The target is an anti-sigma factor antagonist from an unclassified Spirochaetota bacterium.

Target sequence: MEKMDNLDIVQEKKDGIHIVRLDGVLDSSTCMNFGVVFNAIAEKSELLLILDLKKLKYINSVGIGTIVSNIRKIQNADGKACFYQVSDEVKHVFDLTGLSNIFFFFDDEASAVNFLSQS

Starting nanobody, numbered sequentially along the chain rather than by an antibody scheme: EVQLVESGGGLVQAGGSLRLSCAASGFTVGSRPMYWYRQAPGKEREWVAAINALGDAGYADSVKGRFTISRDNSKNTVYLQMNSLKPEDTAVYYCNVQARDSSGILGNYWGQGTQVTVSS

Co-folded model of the target and the binder:
């Protein structure tokens, strides 16, 4: 199946947690696809999100802004989000914007799931 | 060089308390998230608690209400206060950070661990 332009988005649900896996590039040309996926999540009241960045090859300031805006929507609805695996290059963009200071990144899925689990 | 050194482990009776410390060097505690993990014999390492630069904390379901993560930026140290300890909490406890070394290379750093043993 063909990827949409420069970004492929795979979604799955596991134990009440929505996992969104990004493959490709997140910039001004692809950020609308991410926004569509996120809006569908928010409308379903699926407020626990793992953003899987393992296959994210490139992100710029527009892409970062899109992630921040969408996570804020989740947080405003009393949801939680975290990140699963990130390349050195992509993590550097988070570092430059200061977002690495506040977002949680996990190297294994079980830890990310546990972070989001509710009592 | 990024280093993490845990301390404060030991043997304690069920229902008791311990405070673990993670002394950091090579980066500023409070400038990025810090994590506590634990590993019991024969089990995979599991996440326990995390704290971000804003002081927001998260806890694994198994320790919520009993454990508290905190930090003292002036001592460059993160703490894990463990109350109402159970035999199931017996493990080696590790602190963890994702930080860049002096060359700017991102690494995933772990301390040596500190043993916590909870007797029934």
């Amino acid at each position: 199946m063909e990827k949409m332009d420069n970004l492929d988005i795979v979604q799955e649900k596991k134990d009440g947690i929505h996992i969104v896996r990004l493959d490709g590039v997140l910039d001004s040309s692809t950020c609308m696809n991410f926004g569509v996926v996120f809006n569908a999540i928010a409308e379903k009241s699926e407020l626990l999100l793992i953003l899987d960045l393992k296959k994210l090859k490139y992100i710029n300031s527009v892409g970062i802004g899109t992630i921040v805006s969408n996570i804020r929507k989740i947080q405003n609805a009393d949801g939680k989000a975290c990140f699963y695996q990130v390349s050195d290059e992509v993590k550097h963009v988070f570092d430059l914007t200061g977002l690495s200071n506040i977002f949680f990144f996990f190297d294994d899925e079980a830890s990310a799931v546990n972070f989001l689990s509710q009592s | 060089e990024v280093q993490l050194v845990e301390s404060g482990g030991g043997l304690v009776q069920a229902g008791g308390s311990l405070r673990l410390s993670c002394a950091a060097s090579g980066f500023t505690v409070g400038s990025r998230p810090m994590y506590w993990y634990r590993q019991a014999p024969g089990k995979e390492r599991e996440w326990v608690a995390a704290i971000n630069a804003l002081g927001d904390a998260g806890y694994a379901d198994s320790v919520k209400g009993r454990f508290t993560i905190s930090r003292d930026n002036s001592k460059n140290t993160v703490y894990l206060q463990m109350n109402s300890l159970k035999p199931e909490d017996t493990a080696v406890y590790y602190c963890n950070v994702q930080a860049r070394d002096s060359s700017g290379i991102l690494g995933n750093y772990w301390g040596q661990g500190t043993q916590v043993t909870v007797s029934s």

Every structure and binding outcome here is a computer prediction, not a measurement.

## Mutant 1: S31R and Q98L

We begin with two replacements in the nanobody. S31, in CDR1, only grazes the target's N101, while Q98, in CDR3, hydrogen-bonds to the target's K91 and the backbone of F105.

This mutant is expected to be a stronger binder than the starting design, and it becomes our reference, the design we build on and compare against. R31 still only grazes N101. L98 gives up the hydrogen bonds and rests against K91, whose long carbon stem may suit a nonpolar neighbor. We cannot separate the two contributions.

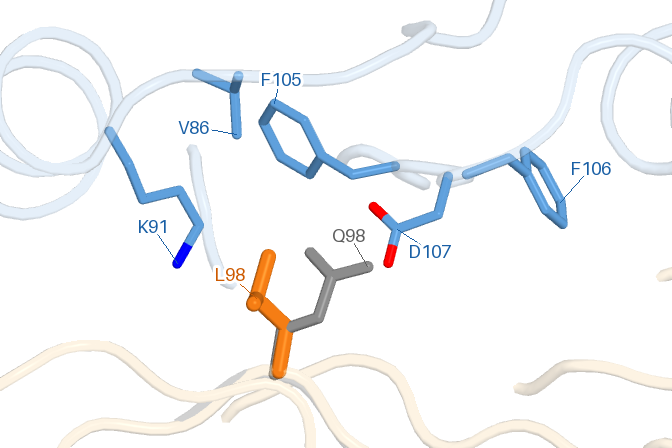
Q98L near the target's K91 and F105, with the old side chain in gray, the new one in orange and target residues in blue. Throughout, dashed lines are the polar contacts of just the one model drawn; the description keeps to bonds found in a majority of the models.

## Mutant 2: R32V and N108M

In the reference, CDR1's R32 lightly brushes the target's S100 and N101, and CDR3's N108 hydrogen-bonds to the target's D107.

The prediction is a weaker binder. V32 just reaches N101, and M108 lies against D107 without the hydrogen bond. A nonpolar side chain is probably a poor partner for that carboxylate, although losing the arginine may also matter.

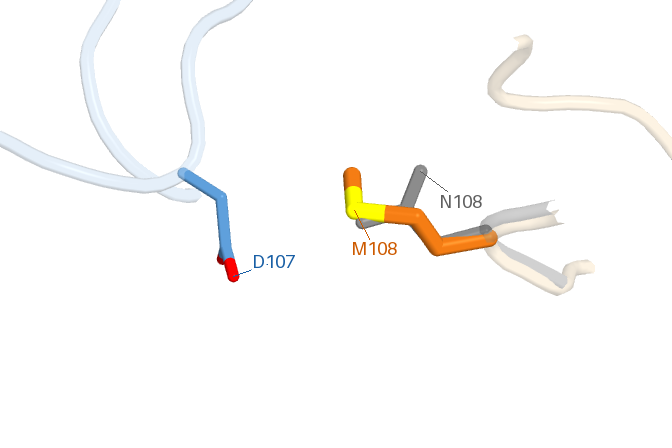
N108M beside the target's D107.

## Mutant 3: Y35I

The nanobody's Y35, in CDR1, sits against the target's F104 and F106 and hydrogen-bonds to the backbone of F105.

With isoleucine here, we expect a much weaker binder, and the model cannot place it reliably on the target. Isoleucine has neither the ring nor the hydroxyl, so it probably cannot serve both the aromatic side chains and the backbone of this strand.

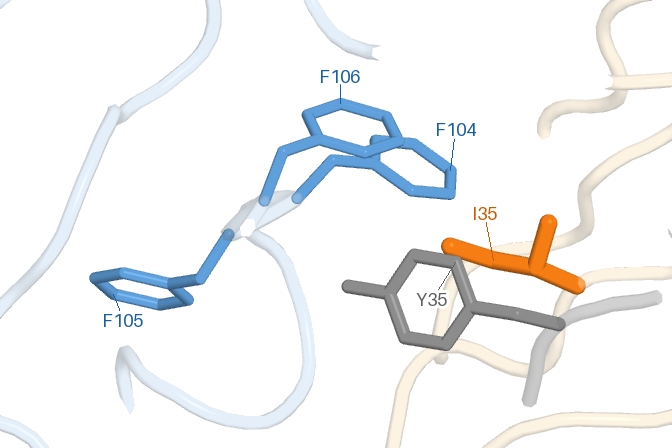
Y35I with the target's F104, F105 and F106.

## Mutant 4: Y35F and L106F

Now Y35 keeps its ring but loses the hydroxyl that bonds to the target's F105 backbone. Alongside it, we replace CDR3's L106, which leans on D88 and K91 in a target helix.

A much weaker binder is expected, again with no dependable binding position. The missing hydrogen bond, the extra bulk beside the helix, or both could be responsible.

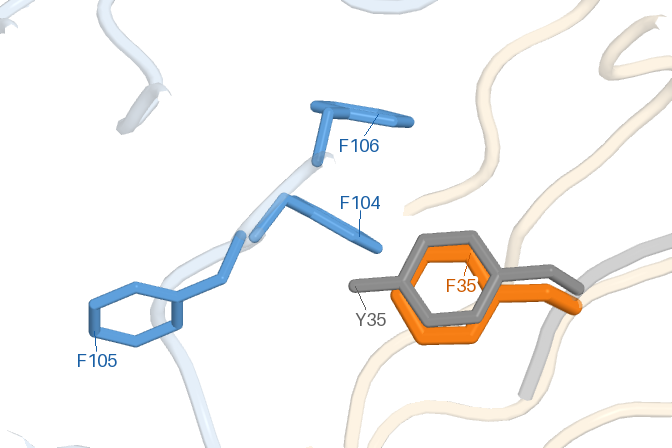
Y35F with the target's F104, F105 and F106.

## Mutant 5: N52V and L106W

N52, in CDR2, hydrogen-bonds to the backbone of the target's I102 and touches both I102 and F104. Its replacement comes with tryptophan at L106, the nanobody's contact with target D88 and K91.

The pair is predicted to make a far weaker binder, and its placement is uncertain. Valine cannot form the side-chain hydrogen bond, and tryptophan may crowd the helix, but this mutant isolates neither effect.

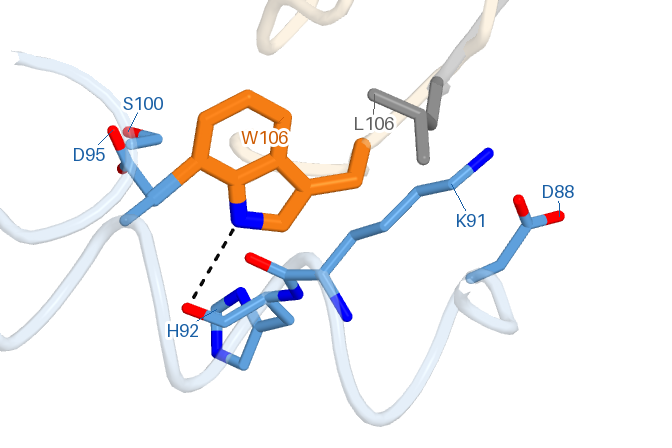
L106W near the target's D88, K91, H92 and D95.

## Mutant 6: P33V and L106P

CDR1's P33 rests on the target's N101 and F104, while the nanobody's L106 meets target D88 and K91.

We expect a weaker binder. V33 keeps proline's partners, but P106 touches the target's H92 instead. The nanobody's R100 loses its salt bridge to target D88, and Y35 trades contact with target F104 for F105. Binder R32 gains a salt bridge to target D95, evidently too little to compensate. Proline may be reshaping CDR3, though both replacements could contribute.

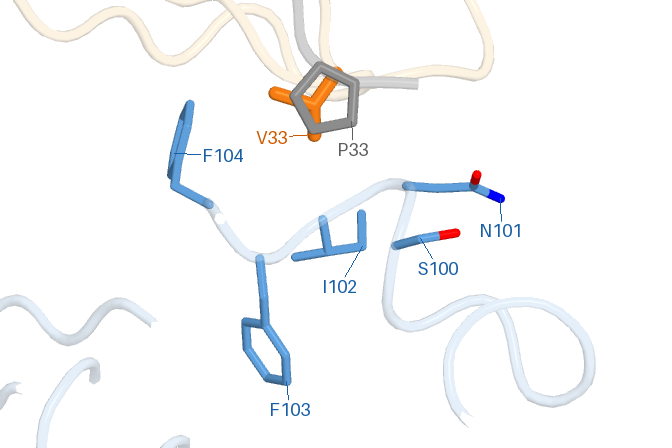
P33V near the target's N101 and F104.

## Mutant 7: N52H

Here the nanobody's N52 changes alone. Recall that it touches the target's I102 and F104 and bonds to the I102 backbone.

Histidine is expected to give a much weaker binder. It still contacts both residues, but the hydrogen bond is gone. That suggests the site needs asparagine's particular size and bonding geometry, and being polar is not enough.

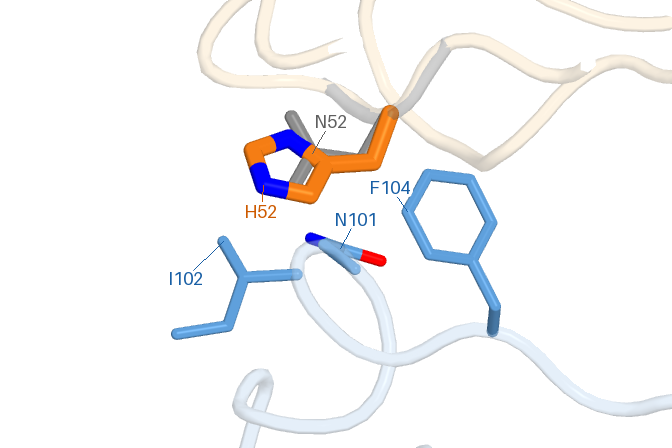
N52H with the target's N101, I102 and F104.

## Mutant 8: G58N

G58, in CDR2, has no side chain and makes only a glancing contact with the target's F115.

This time the model predicts a stronger binder, and G58N joins the reference. N58 settles against F115 and hydrogen-bonds to the target's K80. It seems to fill unused space while offering the lysine an acceptor, apparently outweighing the loss of a backbone hydrogen bond between framework D61 and target N114.

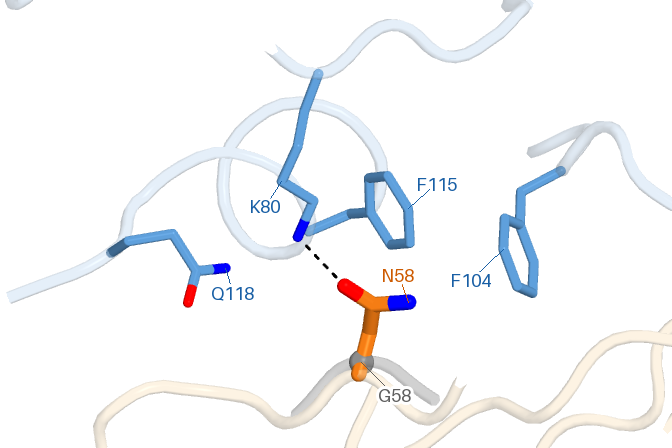
G58N near the target's K80 and F115.

## Mutant 9: S102R

The nanobody's S102 lies in CDR3 and has no consistent contact with the target.

Predicted binding is essentially unchanged, so the reference keeps serine. Arginine finds no lasting partner either, which probably explains the indifference. A new contact between framework D61 and target S119 brings no evident benefit.

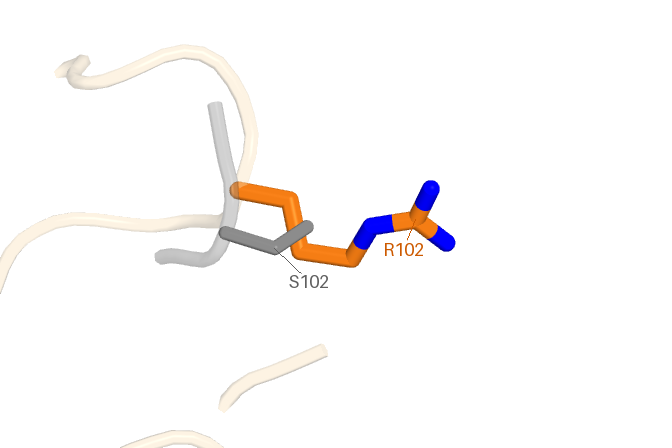
S102R, with no target residue close enough to be drawn.

## Mutant 10: P33V and I105L

We return to the nanobody's P33, against target N101 and F104, and also replace CDR3's I105, which skims target D88.

The result is expected to be a weaker binder, although both new residues keep the old contacts. Elsewhere, binder Y35 loses target F104 and binder R32 approaches the similarly charged target K91, while binder R31 and R100 gain contacts with target N101 and H92, respectively. These mixed shifts give no clear explanation.

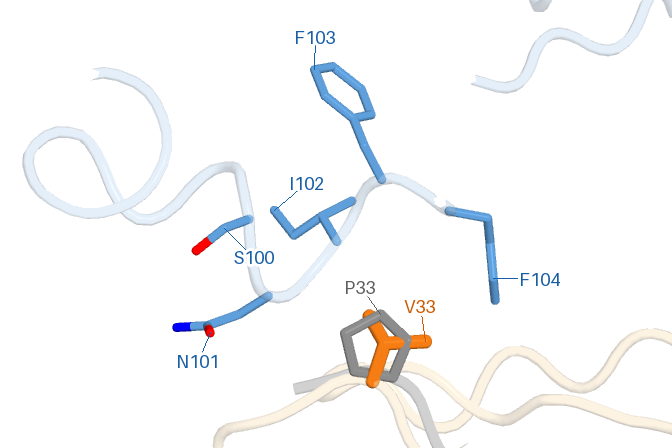
P33V beside the target's N101, I102 and F104.

## Mutant 11: N52F and L54F

Both of these CDR2 residues touch the target's I102, and N52 also bonds to its backbone and contacts target F104.

With two phenylalanines, a far weaker binder is predicted, and no convincing complex emerges. The rings may be too large, and F52 cannot supply the side-chain hydrogen bond. We learn little about position 54 itself, since changing N52 alone is already costly.

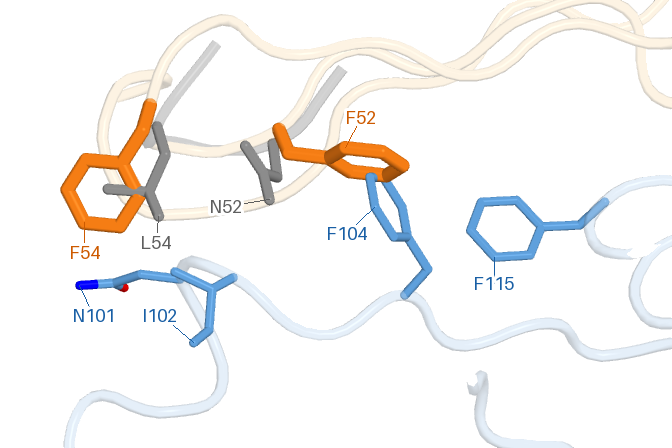
N52F and L54F, laid onto the reference pose, near the target's N101, I102 and F104.

## Mutant 12: L106I

Next the nanobody's L106, resting on target D88 and K91, becomes its isomer.

Small as the change looks, we expect a much weaker binder. I106 leaves D88 and touches target K91, H92 and D95, and binder R100 loses its salt bridge to D88. Binder R32 and P33 gain contacts, including an R32 salt bridge to D95, without rescuing it. Branching closer to the backbone probably changes how CDR3 sits on the helix.

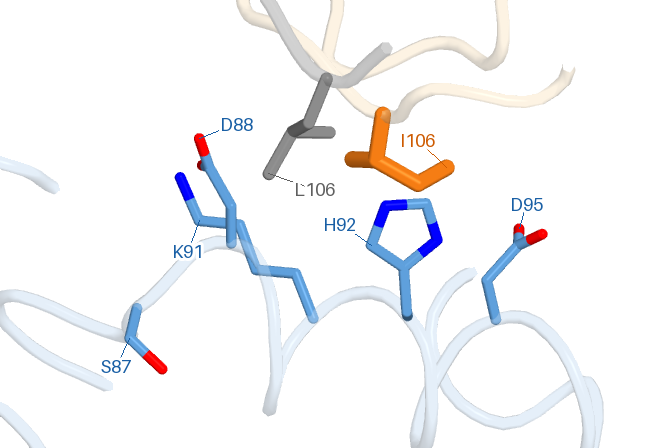
L106I with the target's D88, K91, H92 and D95.

## Mutant 13: R31H

The nanobody's R31, carried since the first mutant, makes only slight contact with the target's N101.

The mutant is expected to bind about as well as the reference, which retains arginine. Histidine is just as peripheral. This hints that Q98L matters more in the first mutant, though we never see it alone.

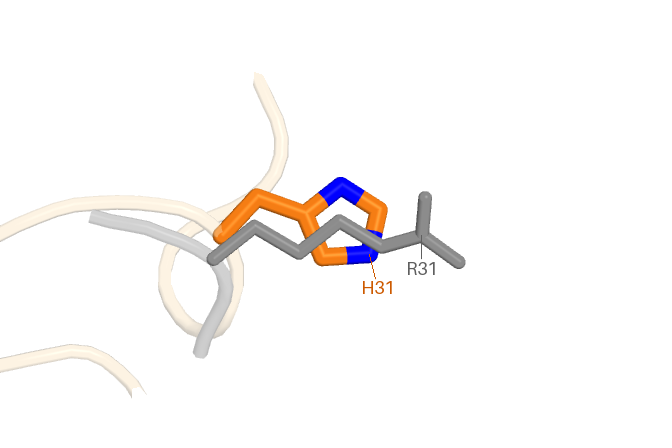
R31H, with no target residue near enough to be drawn.

## Mutant 14: A50L

A50, in CDR2, places its methyl group against the target's F104.

Leucine here is predicted to make a much weaker binder, with no reliable fit to the target. The likely problem is space: leucine suits phenylalanine chemically, but may hold the surfaces apart where alanine lets them meet.

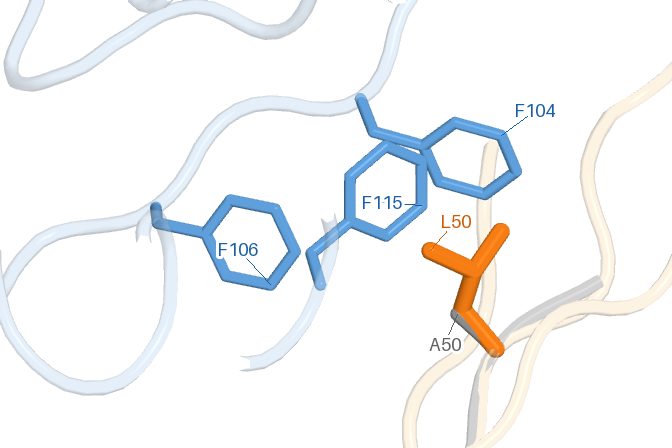
A50L, laid onto the reference pose, near the target's F104, F106 and F115.

## Mutant 15: P33V and M34R

The nanobody's P33, on target N101 and F104, now changes together with its neighbor M34, which has no sustained target contact.

This combination is expected to be a stronger binder, and both replacements enter the reference. V33 keeps the same partners, and R34 has no regular contact. Binder R32 gains a salt bridge to target D95 and a contact with S100, despite nearing K91, while binder Y35 loses target F104.

Since P33V also appears in two mutants predicted to be weaker, we cannot credit it alone. The pair may act indirectly by repositioning CDR1.

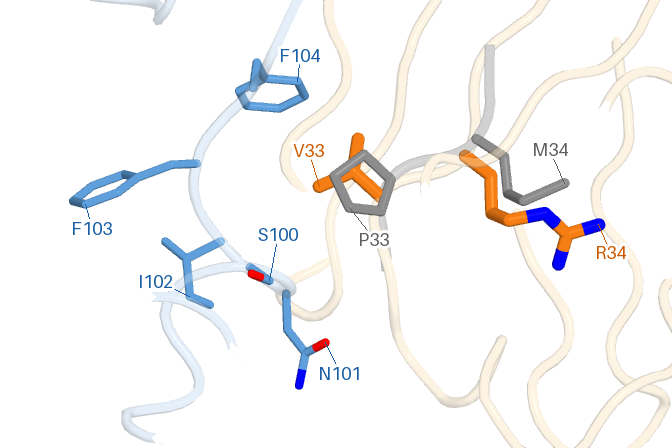
P33V and M34R, with the target's S100, N101 and F104.

## Mutant 16: Y35E

In this reference, the nanobody's Y35 bonds to the target's F105 backbone and lies against F106.

Glutamate gives what should, by prediction, be a far weaker binder. It hardly reaches either residue, and binder R32 loses contacts with target S100 and N101. A carboxylate is probably ill suited to this aromatic patch, and it cannot donate a hydrogen bond as tyrosine can.

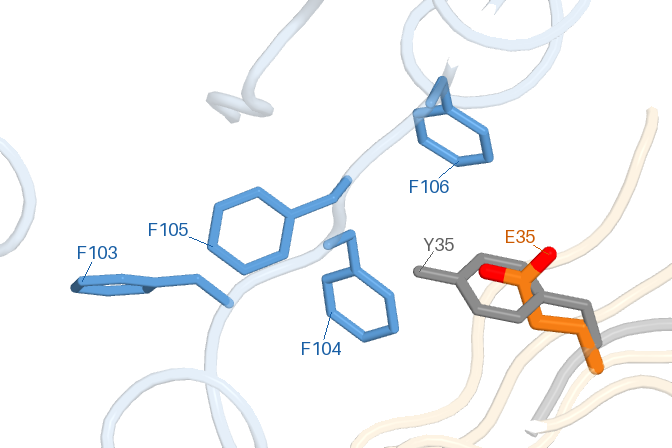
Y35E near the target's F104, F105 and F106.

## Mutant 17: Y35F and N108Y

Both nanobody residues make hydrogen bonds, Y35 to the target's F105 backbone and N108 to its D107. Y35 also touches target F106.

A weaker binder is expected. F35 stays against F106 and Y108 against D107, but both hydrogen bonds disappear, and binder R32 loses a backbone bond to target N101. Contact alone apparently does not replace those bonds, though we cannot apportion the loss.

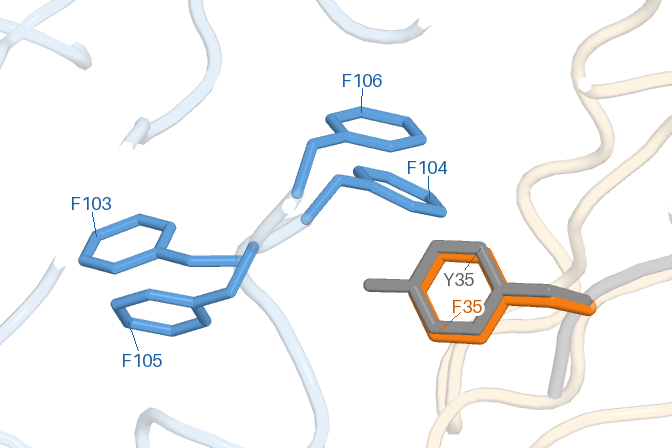
Y35F beside the target's F105 and F106.

## Mutant 18: Y35R and L106M

Here we pair Y35, the nanobody's link to target F105 and F106, with its L106, which touches target D88 and K91 and makes a backbone hydrogen bond to D88.

The model expects a weaker binder. R35 preserves the bond to the F105 backbone but loses F106, and M106 leaves D88 to lie along target K91, H92 and D95. Either the missing ring or the shift along the helix could account for it.

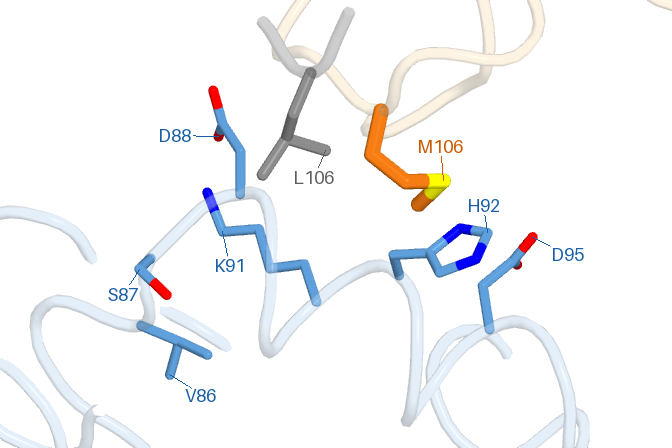
L106M with the target's D88, K91, H92 and D95.

## What this target wants

The best design is mutant 15, carrying S31R, P33V, M34R, G58N and Q98L. It is expected to be a much stronger binder than the starting nanobody, and its interface is modelled with confidence.

Final sequence: EVQLVESGGGLVQAGGSLRLSCAASGFTVGRRVRYWYRQAPGKEREWVAAINALGDANYADSVKGRFTISRDNSKNTVYLQMNSLKPEDTAVYYCNVLARDSSGILGNYWGQGTQVTVSS

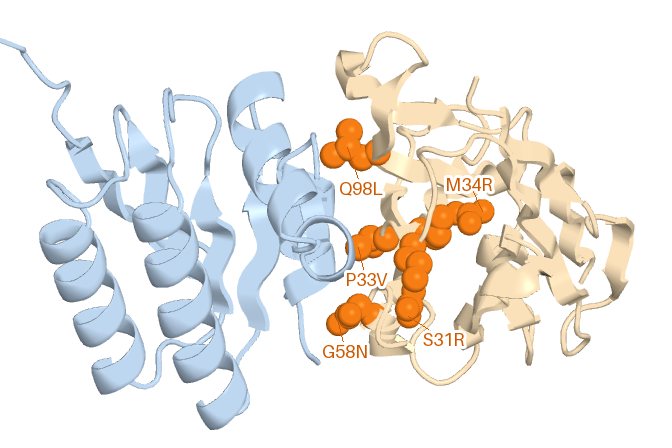
The final complex, with the target in pale blue, the binder in pale orange and side chains that differ from the start as orange spheres.

The predictions favor a close fit to the target's stretch from N101 to F106. That means tyrosine at binder position 35, providing both a ring and a hydrogen bond, a small alanine at 50 against target F104, and asparagine at 52 for the target's I102 backbone. Nearby, binder N58 reaches target K80 and F115. Framework W47 covers target F106 and F115, although it is never varied.

Along the target's helix from D88 to D95, the favored design places leucines at binder positions 98 and 106 against K91, with binder R100 and R32 pairing with the aspartates. It also keeps N108 as a hydrogen-bonding partner for target D107, and takes V33 and R34 as a pair.

The predictions argue against added bulk at binder positions 50 and 52, giving up either the ring or the hydroxyl at 35, and reshaping the leucine at 106. The peripheral replacements at 31 and 102, when made alone, change little.